# A minibinder at the surface of an RCK domain protein

The target was an RCK N-terminal domain-containing protein from Endomicrobiia.

Target sequence: MKKKQFAIIGLGTFGYNVAVELVKKDIQVLAIDNDSEAVNRISRFVTQALVADATDEKVMEDAGVAYCDSVVISIGGNIETSILSTLIVKELGVKNVIVKSSSRWHSKVVAKLGVDTVVYPEFEMAKNL

Starting binder: QREPLEIDDSGTPESVEKTVEQIAKYFDNDPEVVKELEEIAKNYPPERALTLLVVVLLIYLAQ

Structure prediction before any mutation:
Amino acid sequence: MKKKQFAIIGLGTFGYNVAVELVKKDIQVLAIDNDSEAVNRISRFVTQALVADATDEKVMEDAGVAYCDSVVISIGGNIETSILSTLIVKELGVKNVIVKSSSRWHSKVVAKLGVDTVVYPEFEMAKNL
Amino acid sequence: QREPLEIDDSGTPESVEKTVEQIAKYFDNDPEVVKELEEIAKNYPPERALTLLVVVLLIYLAQ
Repeated sequence: MKKKQFAIIGLGTFGYNVAVELVKKDIQVLAIDNDSEAVNRISRFVTQALVADATDEKVMEDAGVAYCDSVVISIGGNIETSILSTLIVKELGVKNVIVKSSSRWHSKVVAKLGVDTVVYPEFEMAKNL
Repeated sequence: QREPLEIDDSGTPESVEKTVEQIAKYFDNDPEVVKELEEIAKNYPPERALTLLVVVLLIYLAQ
């Protein structure tokens, strides 16, 4: 029987931890990052790990992202890359998309792209930082 | 619901409690969903609990 398949795009701390927890629940995980070291670190834990540019729609389609039941986008350090990858994943027809955002503005932009969930720190940033 | 679910992953006990309520409401306070979310909040430190809550959300969304 075919198990559920999820894609995790971006393997920083959040993406890595989500991927590992999904594997523990016997879910097939496609892990994607443009950094070969990040991919190498996770490759023995997940169903498939791929070094790829998440802003390249043909590469994402060839990787099988369109067939995933859900996609998590957790691209840190570059909001533009996260936004473009979010658009690409939505255009591939993925119905359940979660984005880890790095700011309120990033969150607002991806919400307008129609993602189902945005994850970001909500506490007042003006306090100490 | 027209607005995306917004999850605060700041790693505080307050953010965990809020996230449990948000996910539970998203699934109409289904008792089995609520039980699983509350067990996570009770049994794990806040940062890991938030990760597990997102994982549970992902799994339920895929059903």

All structures, and the effects of all substitutions, were computed rather than measured.

## The third helix and its tip

The first candidate, L61I with A62L, ranked lower than its parent, the starting binder. At the tip of the binder's third helix, Leu61 and Ala62 had made backbone hydrogen bonds to the target's Asn96 and Lys4. The new residues still packed against the target, but both bonds disappeared, suggesting a poorly seated helix end.

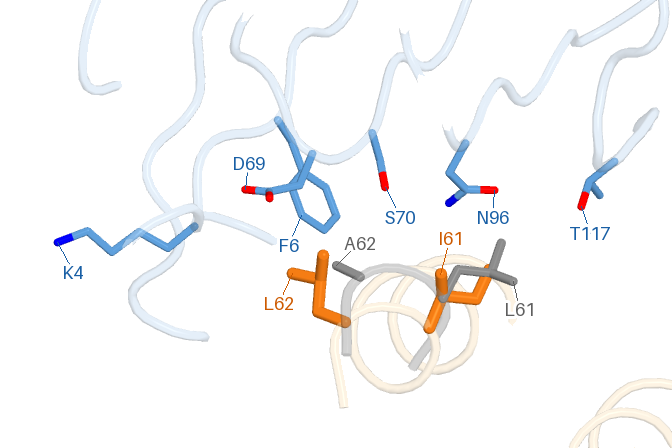
A62L and L61I near target Lys4, Phe6 and Asn96, with old side chains gray, new ones orange and target residues blue. In every panel, a dashed line is a polar contact in that particular model; some don't hold up in repeat predictions, and the text doesn't count them.

R48W with I59K was computed to be unfavorable. Trp48 reached the target's Asn17 but gave up arginine's salt bridge to Glu21. Lys59 only grazed target Phe6, whereas isoleucine had rested on Lys25 and Ile27. Either loss could have mattered.

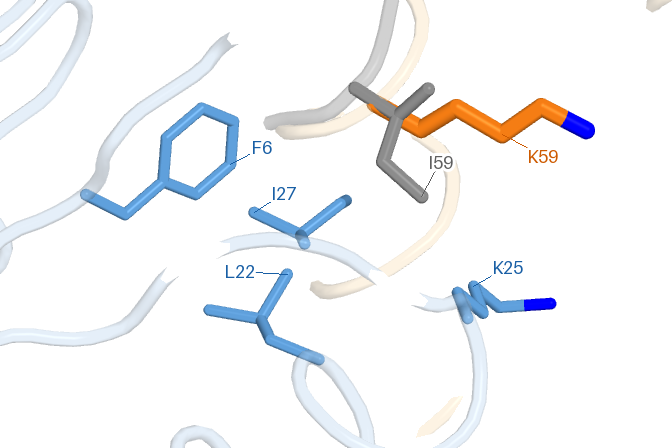
I59K with target Phe6, Lys25 and Ile27.

K18N with I59F was inferior by the score. Phe59 kept isoleucine's partners, while Asn18, in the binder's first helix, lost the salt bridge to target Glu122. The missing charge pair was a plausible cause, though the larger ring could not be excluded.

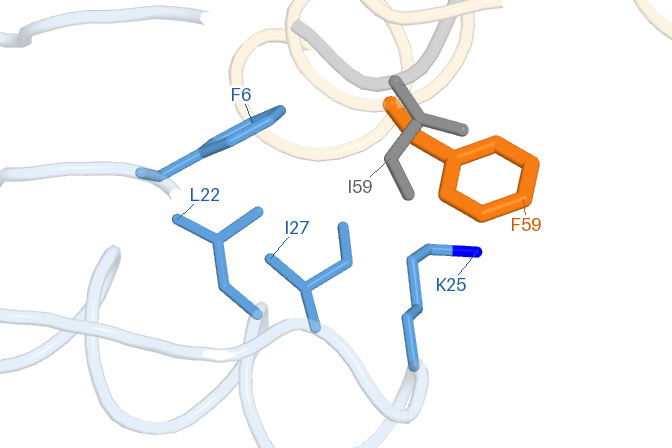
I59F beside target Leu22, Lys25 and Ile27.

A62M alone also ranked lower. Methionine preserved the backbone bond to target Lys4 and the packing against Lys4 and Phe6, so the contacts left the decline unexplained.

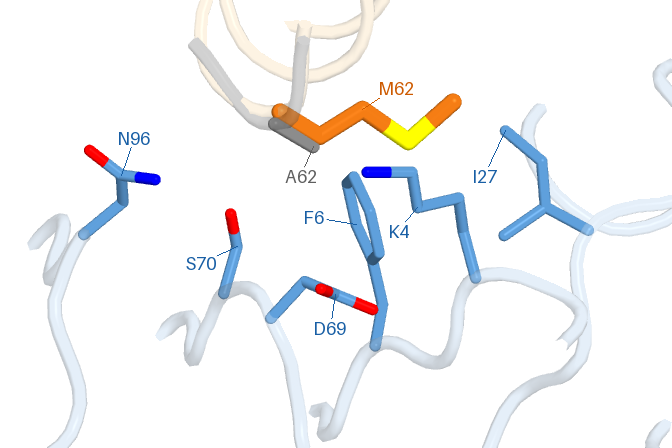
A62M near target Lys4 and Phe6.

## The paired strand and the helix face

S10P with V55S ranked far lower, and the binder could no longer be placed reliably. In the parent, the loop residue Ser10 touched target Pro121, and the helical Val55 lay against target Val18, Glu21, Leu22 and Lys25. Serine probably suited that partly nonpolar patch poorly, while proline may have constrained the loop.

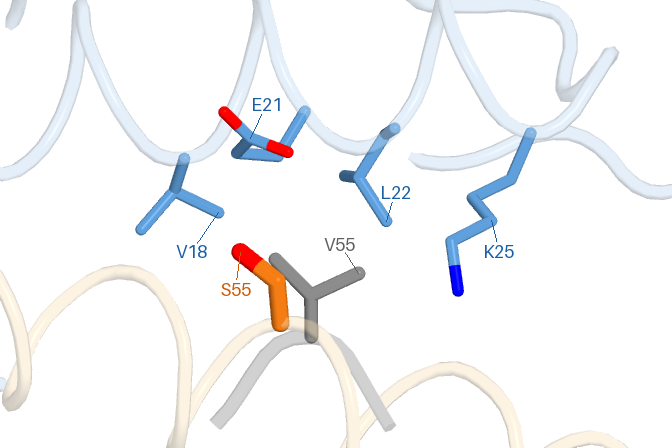
V55S with target Val18, Glu21, Leu22 and Lys25.

D8K, in the binder's strand, was computed to be about neutral, and the parent was retained. Lysine removed a like-charge pairing with target Glu122 but lost aspartate's hydrogen bond to that residue's backbone, and only brushed the surface. The effects may have cancelled.

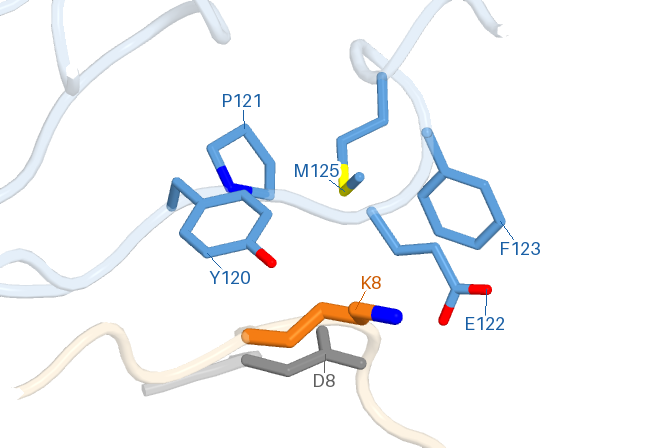
D8K beside target Tyr120 and Glu122.

D9W with A62E was strongly unfavorable in the calculation, which gave no dependable binding arrangement. Asp9 had formed a salt bridge with target Lys100, impossible for tryptophan. Glutamate brought bulk and charge to a helix tip near target Phe6 and Asp69. Their contributions could not be separated.

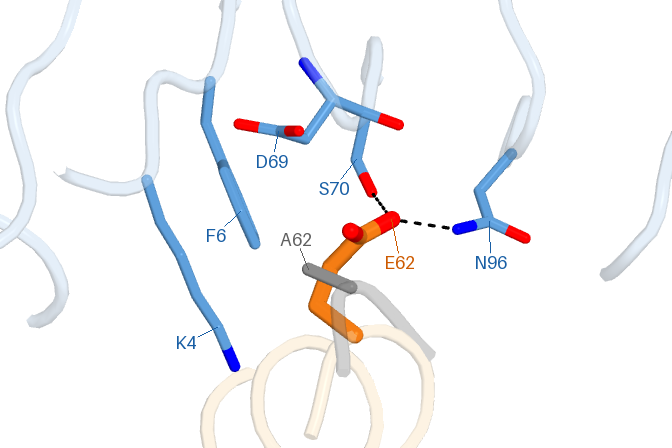
A62E near target Lys4, Phe6 and Asp69.

By itself, A62W was far inferior by the score. The indole touched the target's Lys4, Phe6 and Asp69, but the backbone bond to Lys4 was lost. So large a ring probably kept the helix tip from settling.

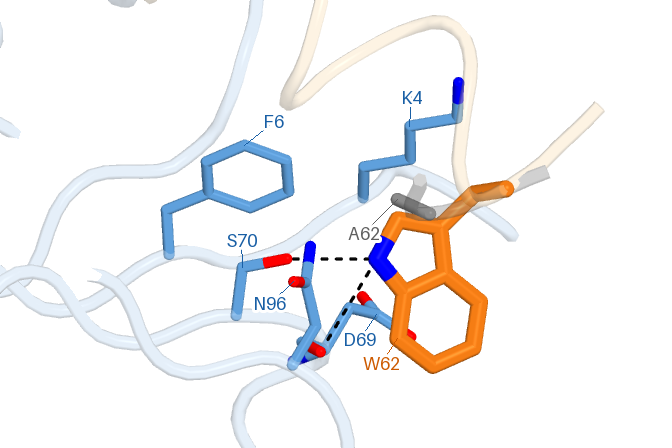
A62W with target Lys4, Phe6 and Asp69.

D9E with V55G ranked far lower and left the binder's placement uncertain. Glutamate kept the strand's charge on a longer side chain, while glycine removed a packing group and may have loosened the helix. Both replacements of Val55 had accompanied large declines, although neither was tested alone.

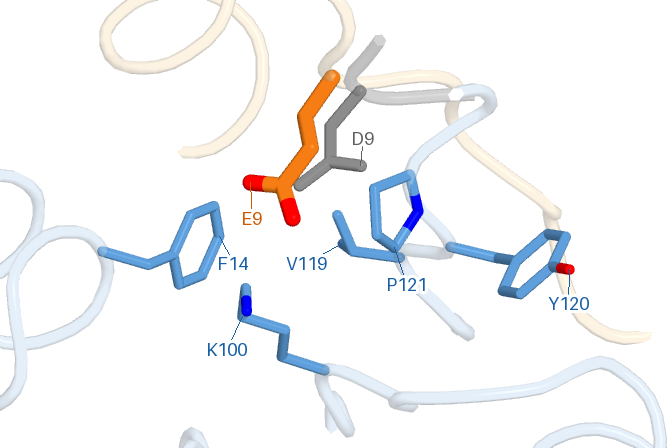
D9E near target Lys100, Val119 and Tyr120.

I59L with A62N ranked about level with the parent and was not adopted. Leu59 kept isoleucine's contacts and added target Phe6. Asn62 retained the backbone bond to target Lys4 and hydrogen-bonded to Ser70 and Asn96. These gains were perhaps offset, since the binder's Leu61 lost its backbone bond and Val55 lost contact with target Lys25.

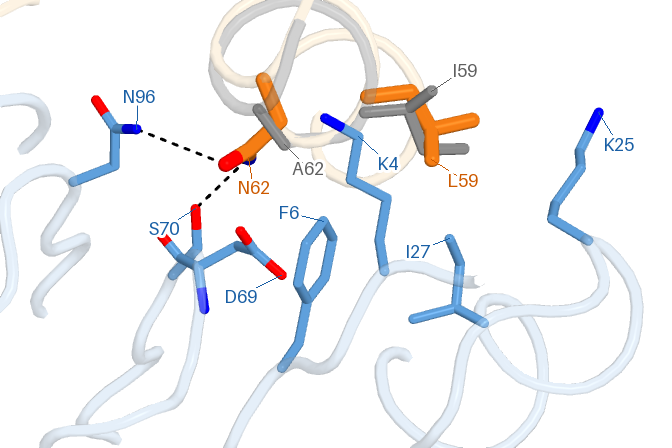
A62N and I59L with target Lys4, Phe6, Ser70 and Asn96.

I7W with L61N was computed to be highly unfavorable. Ile7 had paired its backbone with the target strand at Val118 and Tyr120. Trp7 lost the Val118 bond, and the binder's Asp9 lost its links to target Lys100 and Tyr120, suggesting that bulk disturbed strand pairing. Asn61 still hydrogen-bonded to target Asn96 but lacked leucine's packing.

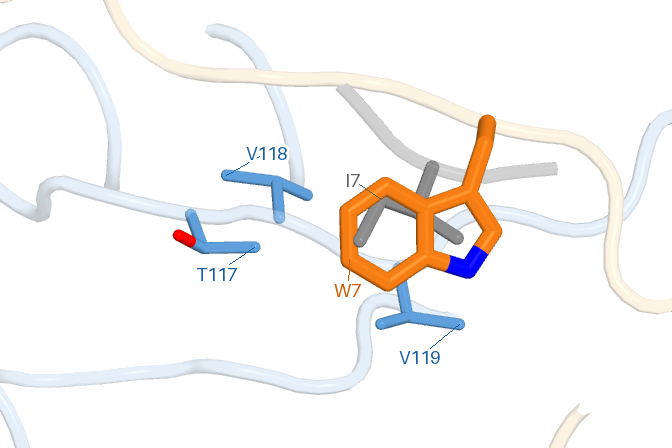
I7W beside target Thr117, Val118 and Val119.

## The loop before the strand

P4L ranked higher and became the parent. Proline had touched the target's Ala111, whereas leucine reached Val115 and Thr117, where the target strand began. A longer, more flexible nonpolar side chain probably covered this surface better.

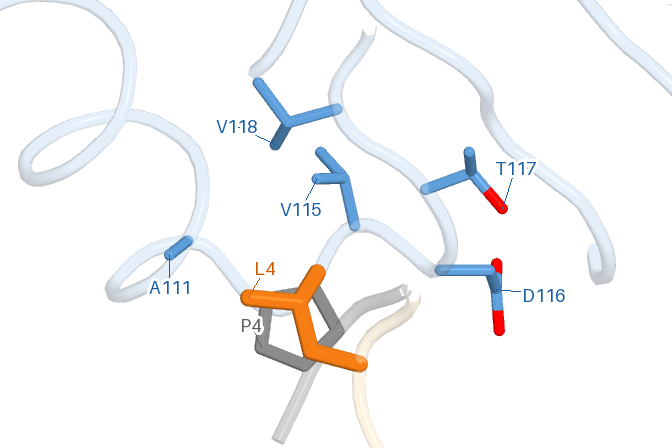
P4L with target Ala111, Val115 and Thr117.

## The surface around target Phe14

On this parent, T51M was inferior by the score. Methionine kept contact with the target helix at Asn17 and Val18 and added Glu21, but the binder's Val54 lost contact with target Phe14. The long side chain may have shifted the neighboring helical turn.

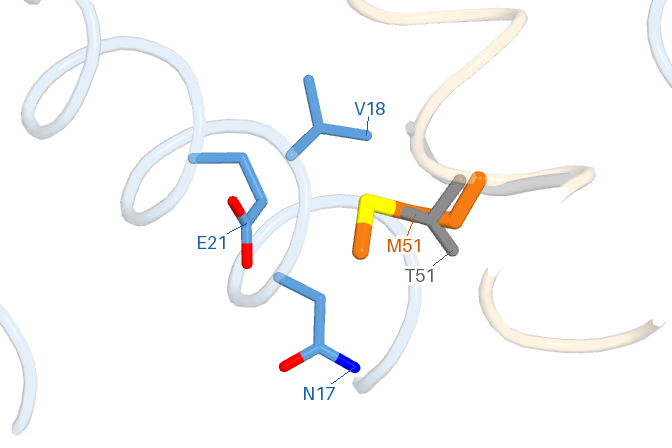
T51M beside target Asn17, Val18 and Glu21.

D9F with V54I was computed to be favorable, and both were carried forward. Phe9 surrendered the salt bridge to target Lys100 but kept the backbone bond to Tyr120 and reached Phe14. Ile54 met that same target ring, as valine had. Fuller hydrophobic packing apparently outweighed the lost charge pair, though neither substitution was isolated.

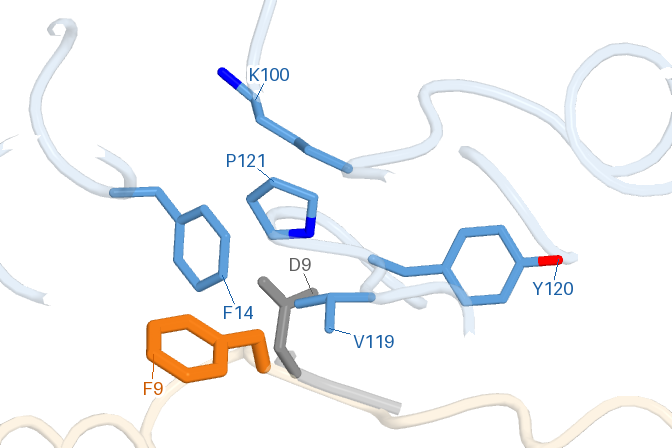
D9F with target Phe14, Lys100 and Val119.

R48K with T51I was superior by the score and became the parent. Lys48 preserved the salt bridge to target Glu21. Ile51 kept threonine's contacts with target Asn17 and Val18, left Glu21, and gained Phe14, Met125 and Leu129. Its compact, branched shape may have suited this nonpolar patch better than methionine had, although lysine could also have contributed.

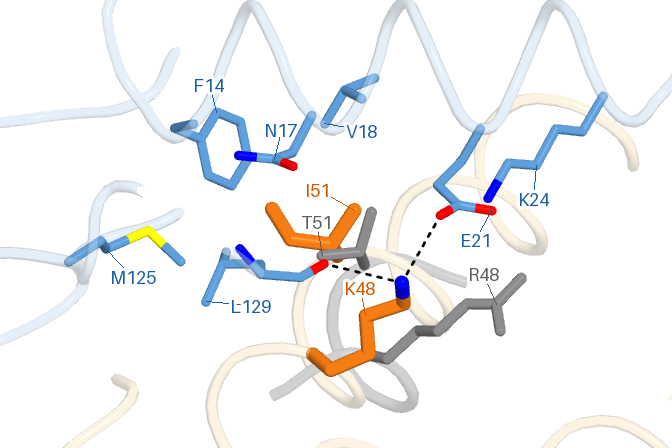
T51I and R48K with target Phe14, Glu21, Met125 and Leu129.

## The middle of the strand

I7R ranked far lower. Isoleucine had packed against target Val119 between backbone bonds to Val118 and Tyr120. Arginine held no consistent contact, and the binder shifted, suggesting that a long, charged side chain could not be accommodated there.

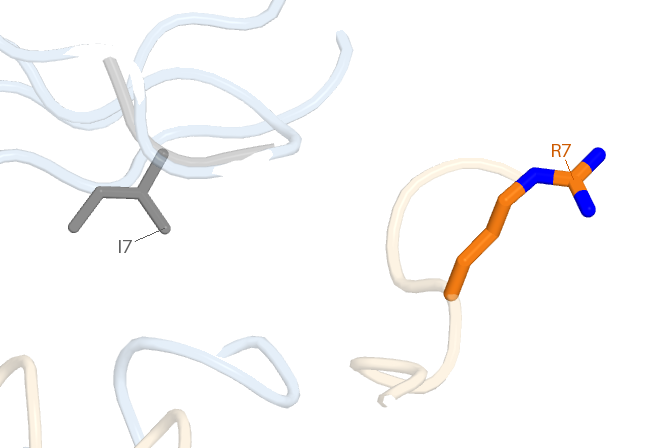
I7R, with the old binder laid onto the new pose.

I7V with K48M was computed to be strongly unfavorable. Val7 kept the backbone bond to target Tyr120 but lost the Val118 bond and the Val119 packing. Uncharged Met48 merely skimmed target Glu21, forfeiting the salt bridge. Either change could have driven the decline.

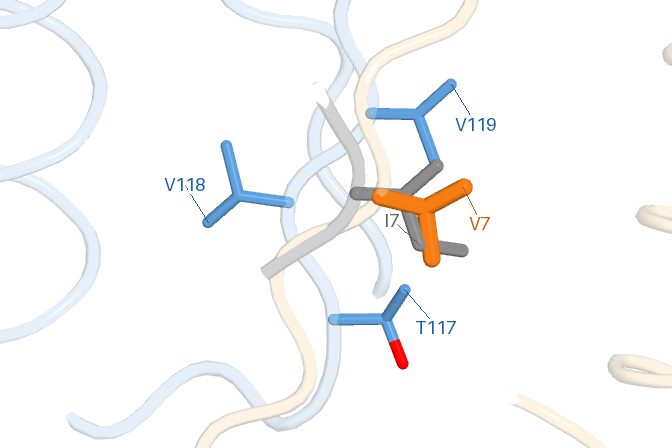
I7V beside target Thr117, Val118 and Val119.

## The interface as a whole

The best design combined P4L, D9F, R48K, T51I and V54I. It ranked far higher than the starting binder, with a confidently predicted interface.

Final binder: QRELLEIDFSGTPESVEKTVEQIAKYFDNDPEVVKELEEIAKNYPPEKALILLIVVLLIYLAQ

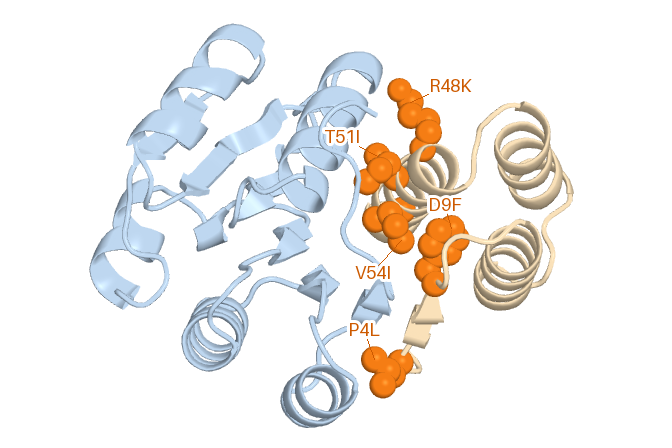
The final complex, with the target pale blue, the binder pale orange and the substituted side chains as orange spheres.

The predictions favored a binder that paired its backbone, through Leu5, Ile7 and Phe9, with the target from Asp116 to Glu122. They preferred leucine at position 4, isoleucine at 7, and phenylalanine at 9 together with isoleucine at 54. Every replacement of Ile7 accompanied a large decline, though only arginine was tested alone.

Along the third helix, they favored an aliphatic face, with Ile51, Ile54, Val55 and the unvaried Leu58 covering the target's Phe14, Val18, Leu22 and Phe6. That face was best flanked by a positive residue at 48, opposite target Glu21, and isoleucine at 59. At the tip, Leu61 and Ala62 preserved backbone hydrogen bonds, and Asn62 with Leu59 was tolerated. The changes to avoid, by these predictions, were bulky residues at 62, disruption of the strand at 7 and, less certainly, serine or glycine at 55 and loss of the charge at 48.